# Mutating a minibinder against an actinomycete helix-turn-helix protein

The binder covered a largely hydrophobic surface on its target, a DNA-binding helix-turn-helix protein from Actinomycetes, where helices near the start of the chain met the C-terminal helix. All structures and changes in binding described here were computed, and none was measured.

Target sequence: MPENAQSHLEGRSERVDLGGMVDALKVLAHPVRLQILQWLRDPRAEFPIEQGIADPDEYGVCIKQITDKVGLAQSTVSAFMRALEREGLVTSTRIGKWTHYKRNETRIAEVRSQVATLI

Starting binder, 73 residues: DEEDEDEELEGEYREVFMMPIAAFVLLGGEISPELERRLRRAMRRARRRGLSPEEAFMLGVRVLRRWLRRQQQ

Predicted starting complex, target first:
Amino acid sequence: MPENAQSHLEGRSERVDLGGMVDALKVLAHPVRLQILQWLRDPRAEFPIEQGIADPDEYGVCIKQITDKVGLAQSTVSAFMRALEREGLVTSTRIGKWTHYKRNETRIAEVRSQVATLI
Amino acid sequence: DEEDEDEELEGEYREVFMMPIAAFVLLGGEISPELERRLRRAMRRARRRGLSPEEAFMLGVRVLRRWLRRQQQ
Repeated sequence: MPENAQSHLEGRSERVDLGGMVDALKVLAHPVRLQILQWLRDPRAEFPIEQGIADPDEYGVCIKQITDKVGLAQSTVSAFMRALEREGLVTSTRIGKWTHYKRNETRIAEVRSQVATLI
Repeated sequence: DEEDEDEELEGEYREVFMMPIAAFVLLGGEISPELERRLRRAMRRARRRGLSPEEAFMLGVRVLRRWLRRQQQ
């Protein structure tokens, strides 16, 4: 019987308050969702931001621009963004008819800190 | 022509393969094709050995840590 068999017989993550970290990592454990989050680090460098309706530093990038860069169906990309938002990694703002997404740096820093504790 | 790792990444093992990469990015790292290949190879080995998802994740963390040390030289 390897001792790893009882590594977590309590049925939850180590230091249980880190369960949110695992959930966030599971959402980020997808190459496209992860890539979107990285692109949103610098919207002006990564997207063709025009002098438009919304300041990308305040509200992020509209779903149309994200979809165009990803190159998949908009319904698929929208589902990716909702998954990221469910874990708090992005926030959304509707401006006109378009939803905009930006990084939630507070939540990302929280997850980063939790990851650093385990590495 | 024996690059079949993409066909073996299903369900939990796809998540395990990506979790060390996600952790690296959260620590401020940039994704490189070389690191991604190293992690993918480690995950394939973990799957073939029958390691649990947790054991596979920890293997990926060790690969990442070793790679980071090499980058600091």

At the outset, binder helix 2 lay across this surface. Its M18 rested on target A29 and P31, M19 on target L25 and K26, A22 and L26 on target L28, and V25 on target L34 and Q38. Binder A23 and L27 faced the target's C-terminal helix. Each mutant was compared with the parent sequence, meaning the best binder up to that point.

## 1. L26→A and E55→D

Predicted binding was reduced by L26→A with E55→D. In helix 2, L26 had lain against target L28 and made a backbone hydrogen bond to target R112, while E55 in helix 4 had no steady partner. The mutant could not be placed reliably, but losing the leucine's hydrophobic bulk seemed the likelier cause.

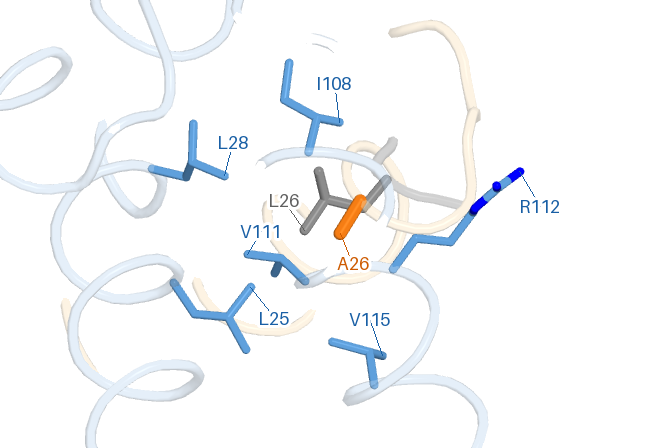
L26→A, with the old side chain gray, the new one orange, and target residues including L28, R112 and V115 blue. Here and below, any dashes link polar atoms that lie close in one sampled model; some don't hold up in repeat predictions, and the text doesn't count them.

## 2. I21→V and R65→P

Pairing I21→V with R65→P reduced predicted binding. I21 in helix 2 had made no lasting contact, and R65 only grazed target I119. No trustworthy pose emerged, though proline, which lacks a backbone amide hydrogen, may have disrupted helix 4.

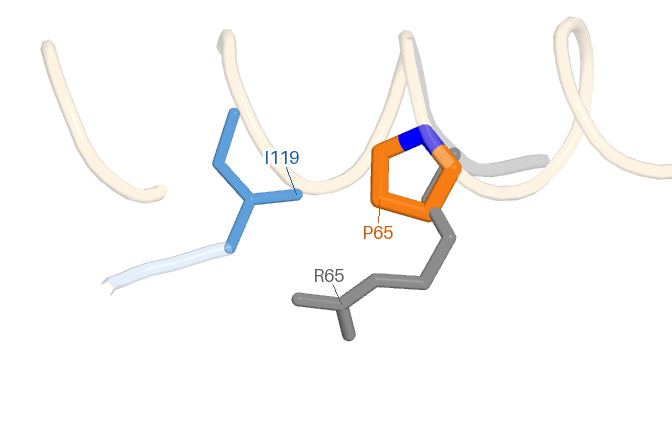
R65→P beside target I119, with the mutant laid onto the parent's pose.

## 3. M19→E and E54→T

With M19→E and E54→T, predicted binding was reduced. M19 had covered target L25 and K26, whereas E54 in helix 4 had no regular contact. The new arrangement was uncertain, but a carboxylate would probably be a poor neighbor for the target leucine, even with a lysine nearby.

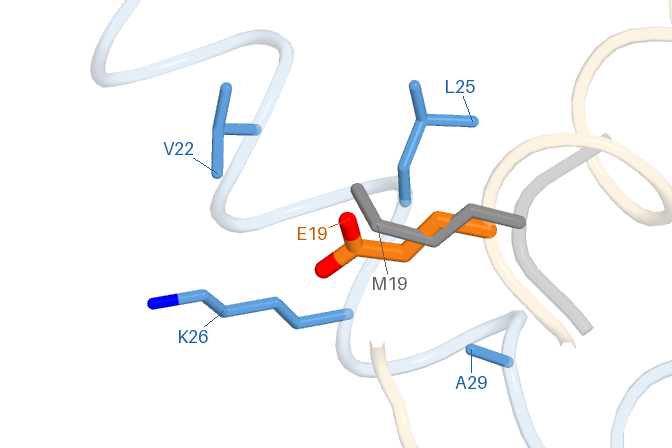
M19→E with target V22, L25, K26 and A29.

## 4. E10→S and R70→E

The mutations E10→S and R70→E greatly improved predicted binding, and both entered the parent sequence. Neither loop position 10 nor position 70 in helix 4 held a target contact before or after. Elsewhere, binder F57 settled against target L118. The effect was presumably indirect and could not be assigned to either mutation.

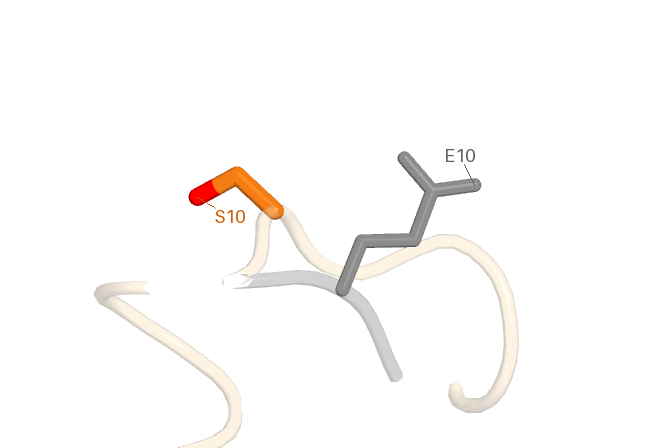
E10→S, with no target residue close enough to draw.

## 5. Q72→A

On its own, Q72→A reduced predicted binding. Neither side chain, near the end of helix 4, engaged the target consistently, so the contacts offered no explanation.

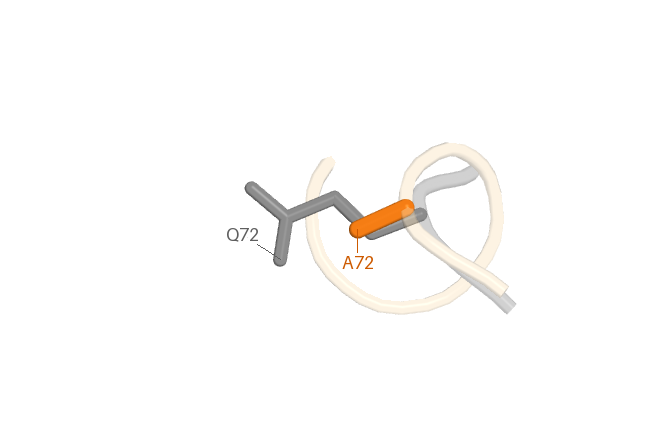
Q72→A, with no target residue within drawing range.

## 6. L27→P and L68→I

A large reduction in predicted binding followed L27→P with L68→I. L27 had nestled among target V115, A116 and I119, while L68 in helix 4 merely brushed target I119. Proline could have both shrunk that hydrophobic contact and distorted helix 2, although there was no dependable pose to check.

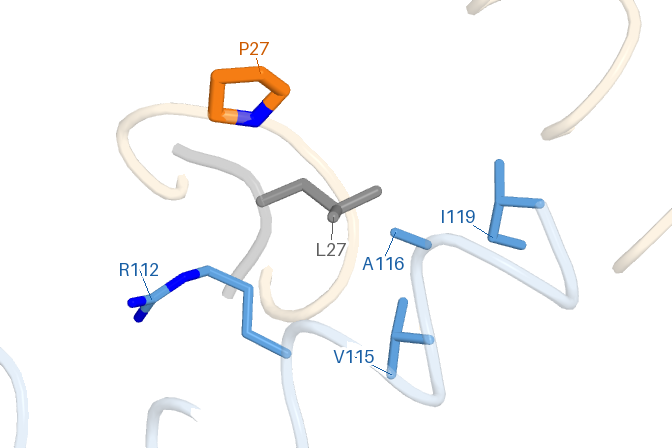
L27→P laid onto the parent's pose, with target R112, V115, A116 and I119.

## 7. M19→D and L26→W

Combining M19→D and L26→W sharply reduced predicted binding. In the parent, M19 touched target V22, L25 and K26, and L26 touched target L28. The mutant's position was unresolved. Aspartate may have brought charge onto a greasy patch, and tryptophan may have been too large for the leucine's place.

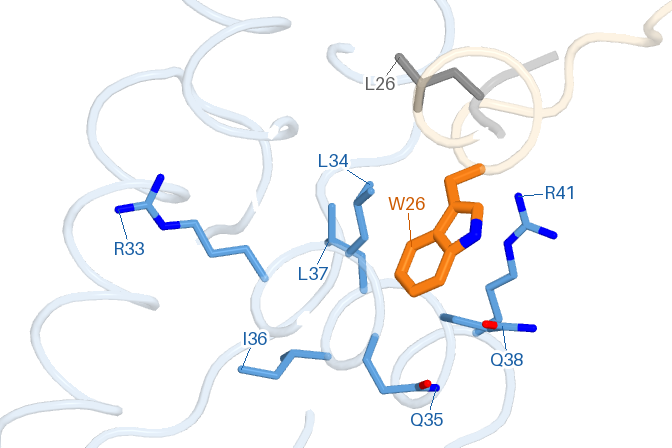
L26→W with target residues including L34, L37, Q38 and R41.

## 8. M18→L, L27→D and V61→I

Predicted binding was greatly reduced by M18→L, L27→D and V61→I together. The binder shifted, and position 18 lost target A29 and P31. D27 traded the leucine's contacts with target V115, A116 and I119 for a salt bridge to target R112. In helix 4, position 61 moved from target L118 to I119, whose backbone gained a hydrogen bond from binder R65.

Binder E15 and A23 also let go of target K26 and L25, respectively. The new polar interactions apparently could not repay the lost packing.

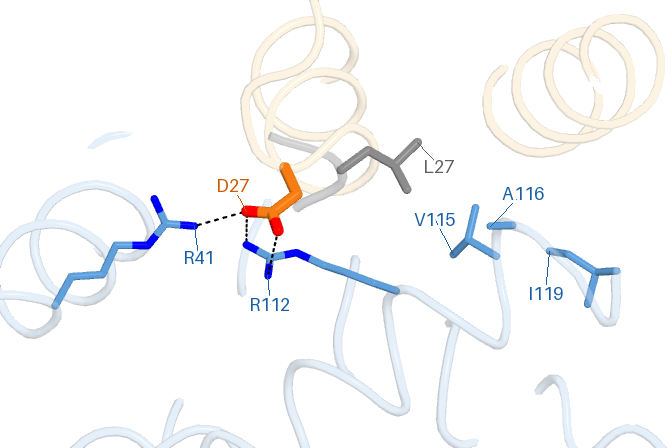
L27→D with target R41, R112, V115, A116 and I119.

## 9. M19→S and V25→G

The mutant carrying M19→S and V25→G had much reduced predicted binding. M19 had reached target V22, L25 and K26, and V25 had met target L34 and Q38. No convincing complex was found. Both replacements removed nonpolar surface, and flexible glycine may also have loosened helix 2.

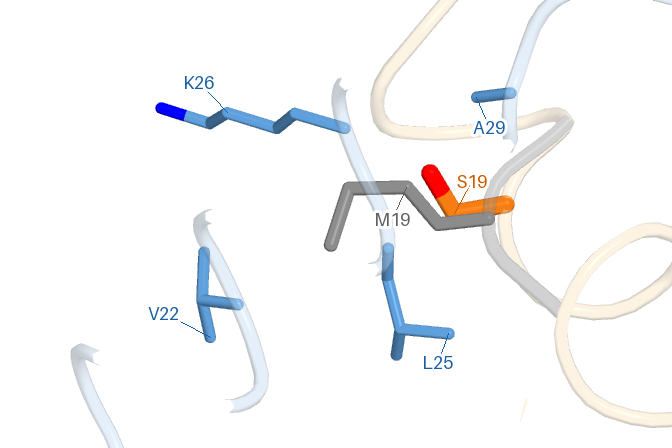
M19→S laid onto the parent's pose, with target V22, L25, K26 and A29.

## 10. A23→K and V61→S

Together, A23→K and V61→S reduced predicted binding. A23 had fitted against target L25 and V115, but lysine kept only V115, and S61 lost the valine's contact with target L118. As the binder moved, its V25, L27 and F57 lost target Q38, I119 and L118, respectively.

Binder R14 gained a hydrogen bond to the backbone of target A29 and touched target H30, but also approached the like charge of target R33. Crowding at position 23 or lost packing at 61 could have driven the shift.

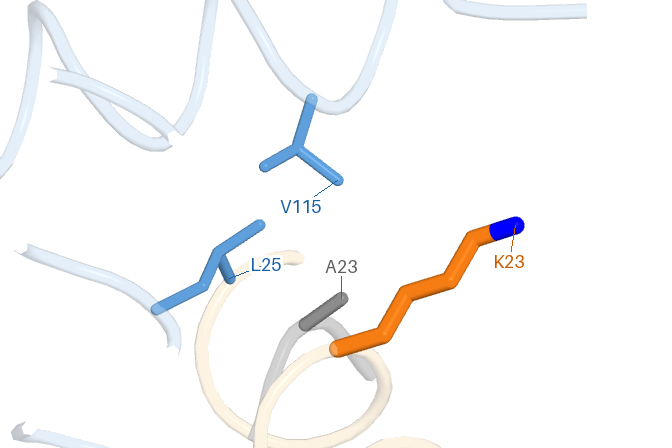
A23→K with target L25 and V115.

## 11. M18→V, M19→R and L68→I

For M18→V, M19→R and L68→I, predicted binding was strongly reduced. The methionines had spanned target V22, L25, K26, A29 and P31, while L68 scarcely reached target I119. The mutant's placement was doubtful. Valine may have been too short, and arginine may have been repelled by target K26.

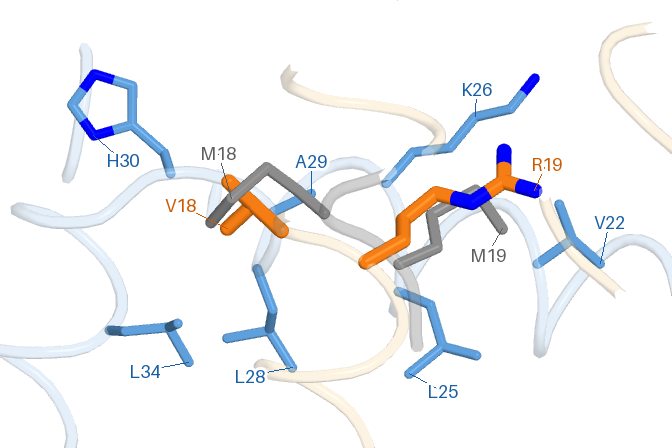
M19→R and M18→V with target residues including V22, L25, K26 and A29.

## 12. A23→Y and R65→K

Introducing A23→Y and R65→K greatly reduced predicted binding. A23 had sat against target L25 and V115. In this parent, R65 hydrogen-bonded to the backbone of target L118 and leaned on target I119. With no reliable pose, an oversized aromatic ring and the loss of arginine's guanidinium group both remained plausible causes.

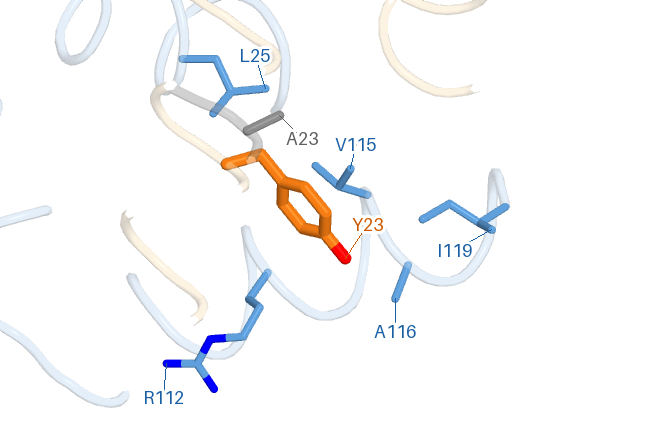
A23→Y with target L25, R112, V115, A116 and I119.

## 13. L68→I

Alone, L68→I improved predicted binding and was carried forward. Both side chains only skimmed target I119 from helix 4, leaving the gain unexplained by contacts. The result suggested that the accompanying mutations had caused the losses in mutants 6 and 11.

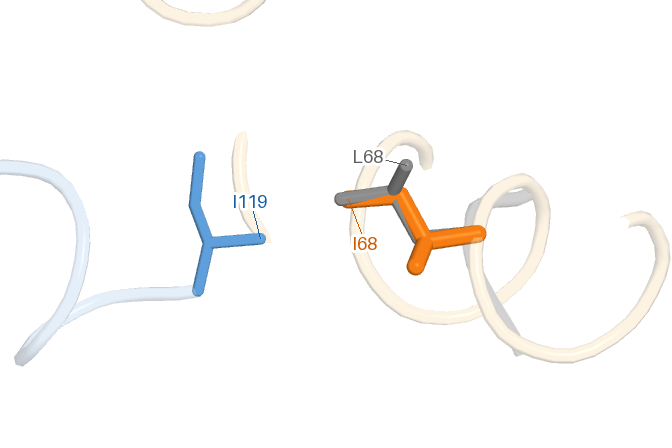
L68→I beside target I119, with the old binder laid onto the new pose.

## 14. M18→L and R49→A

Predicted binding was reduced with M18→L and R49→A. Methionine had touched target A29, H30 and P31, whereas leucine retained only A29. Position 49 in helix 3 had no steady contact in either form. The smaller footprint may have mattered in this mutant, but an indirect effect of R49→A was also possible.

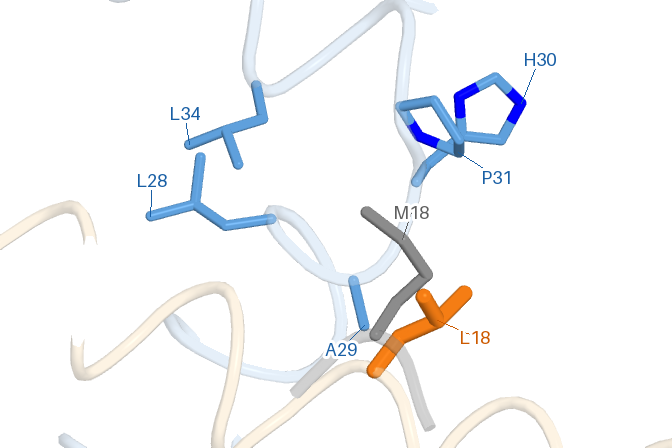
M18→L with target L28, A29, H30, P31 and L34.

## 15. S10→E, E12→P and I68→K

The combination of S10→E, E12→P and I68→K improved predicted binding and became the parent sequence. Positions 10 and 12 stayed without regular partners, and K68, like isoleucine, just grazed target I119. Binder R14 gained target A29 and binder A22 gained target L34, while binder E15 lost target K26.

Proline often suits the start of a helix and may have steadied helix 2, though no mutation was isolated. The return to glutamate showed that S10 was dispensable in this setting.

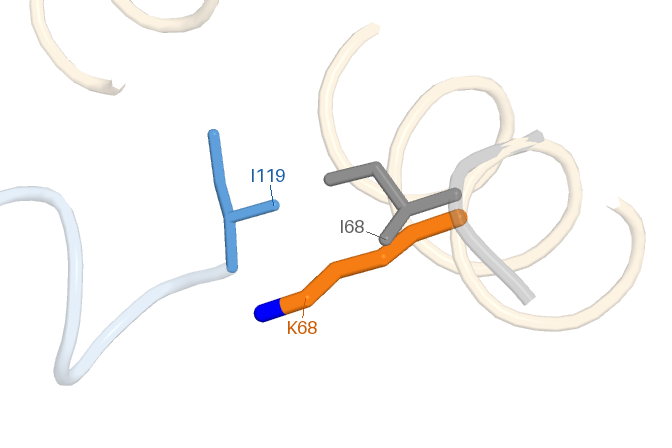
I68→K beside target I119.

## 16. I21→V and E54→A

With I21→V and E54→A, predicted binding was heavily reduced. Position 21 lost a faint contact with target L34, and position 54 acquired one with target E3. Binder R14 and M18 parted from target A29 and H30, respectively. These modest changes did not readily explain so large a loss.

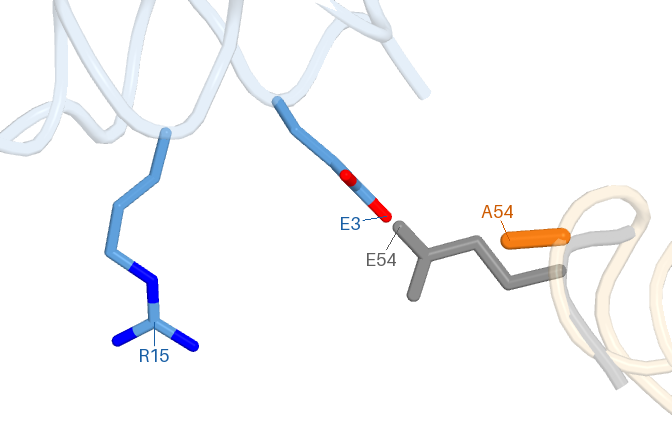
E54→A with target E3 and R15.

## 17. M18→L and P20→N

Pairing M18→L with P20→N improved predicted binding, and both were kept. L18 held target A29 and P31 but not H30, while position 20 had no steady contact before or after. Binder K68 gained a hydrogen bond to the backbone of target I119, although binder R14 and F57 lost target A29 and L118.

Replacing proline may have relaxed helix 2. Because M18→L had also appeared in two poorer mutants, its own contribution remained uncertain.

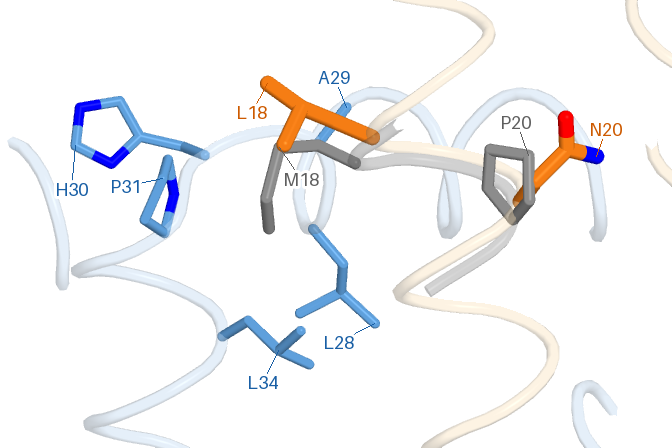
M18→L and P20→N with target L28, A29, H30, P31 and L34.

## The resulting binder and the target's preferences

Mutant 17 was the best overall, with a confidently modelled interface and greatly improved predicted binding over the start. Its net mutations were E12→P, M18→L, P20→N, L68→K and R70→E.

Final sequence: DEEDEDEELEGPYREVFLMNIAAFVLLGGEISPELERRLRRAMRRARRRGLSPEEAFMLGVRVLRRWKREQQQ

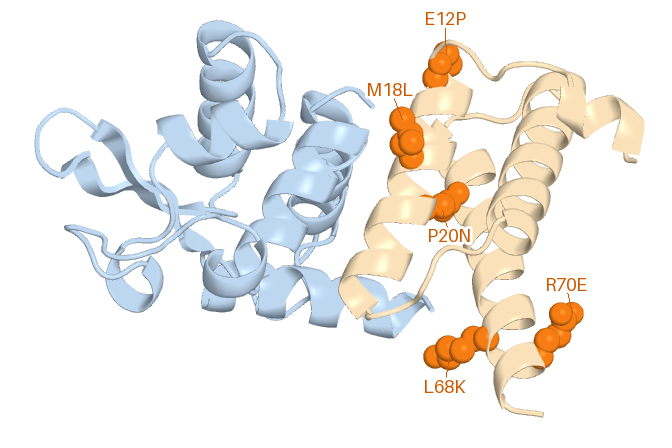
The final complex, with the target pale blue, the binder pale orange, and side chains that differ from the start as orange spheres.

The predictions favored a hydrophobic face on binder helix 2. That meant leucine or methionine at 18 for target A29 and P31, methionine at 19 for target L25 and K26, and small alanines at 22 and 23. Binder V25 covered target L34 and Q38, binder L26 covered target L28, and binder L27 covered target V115, A116 and I119.

Helix 4 completed the favored interface. Its nonpolar F57, V61 and L64 met target L25, L118 and I119, respectively, and its E54 touched target M1. Long hydrogen-bond donors, binder R65 and K68, reached the target's C-terminal backbone.

The predictions disfavored mutants with charged or small polar residues at 19, 27 or 61, bulky ones at 23, trimmed side chains at 25 or 26, tryptophan at 26, or proline at 27 or 65, although all of these were tested alongside other mutations. They favored keeping the core nonpolar and closely fitted while varying the positions around it.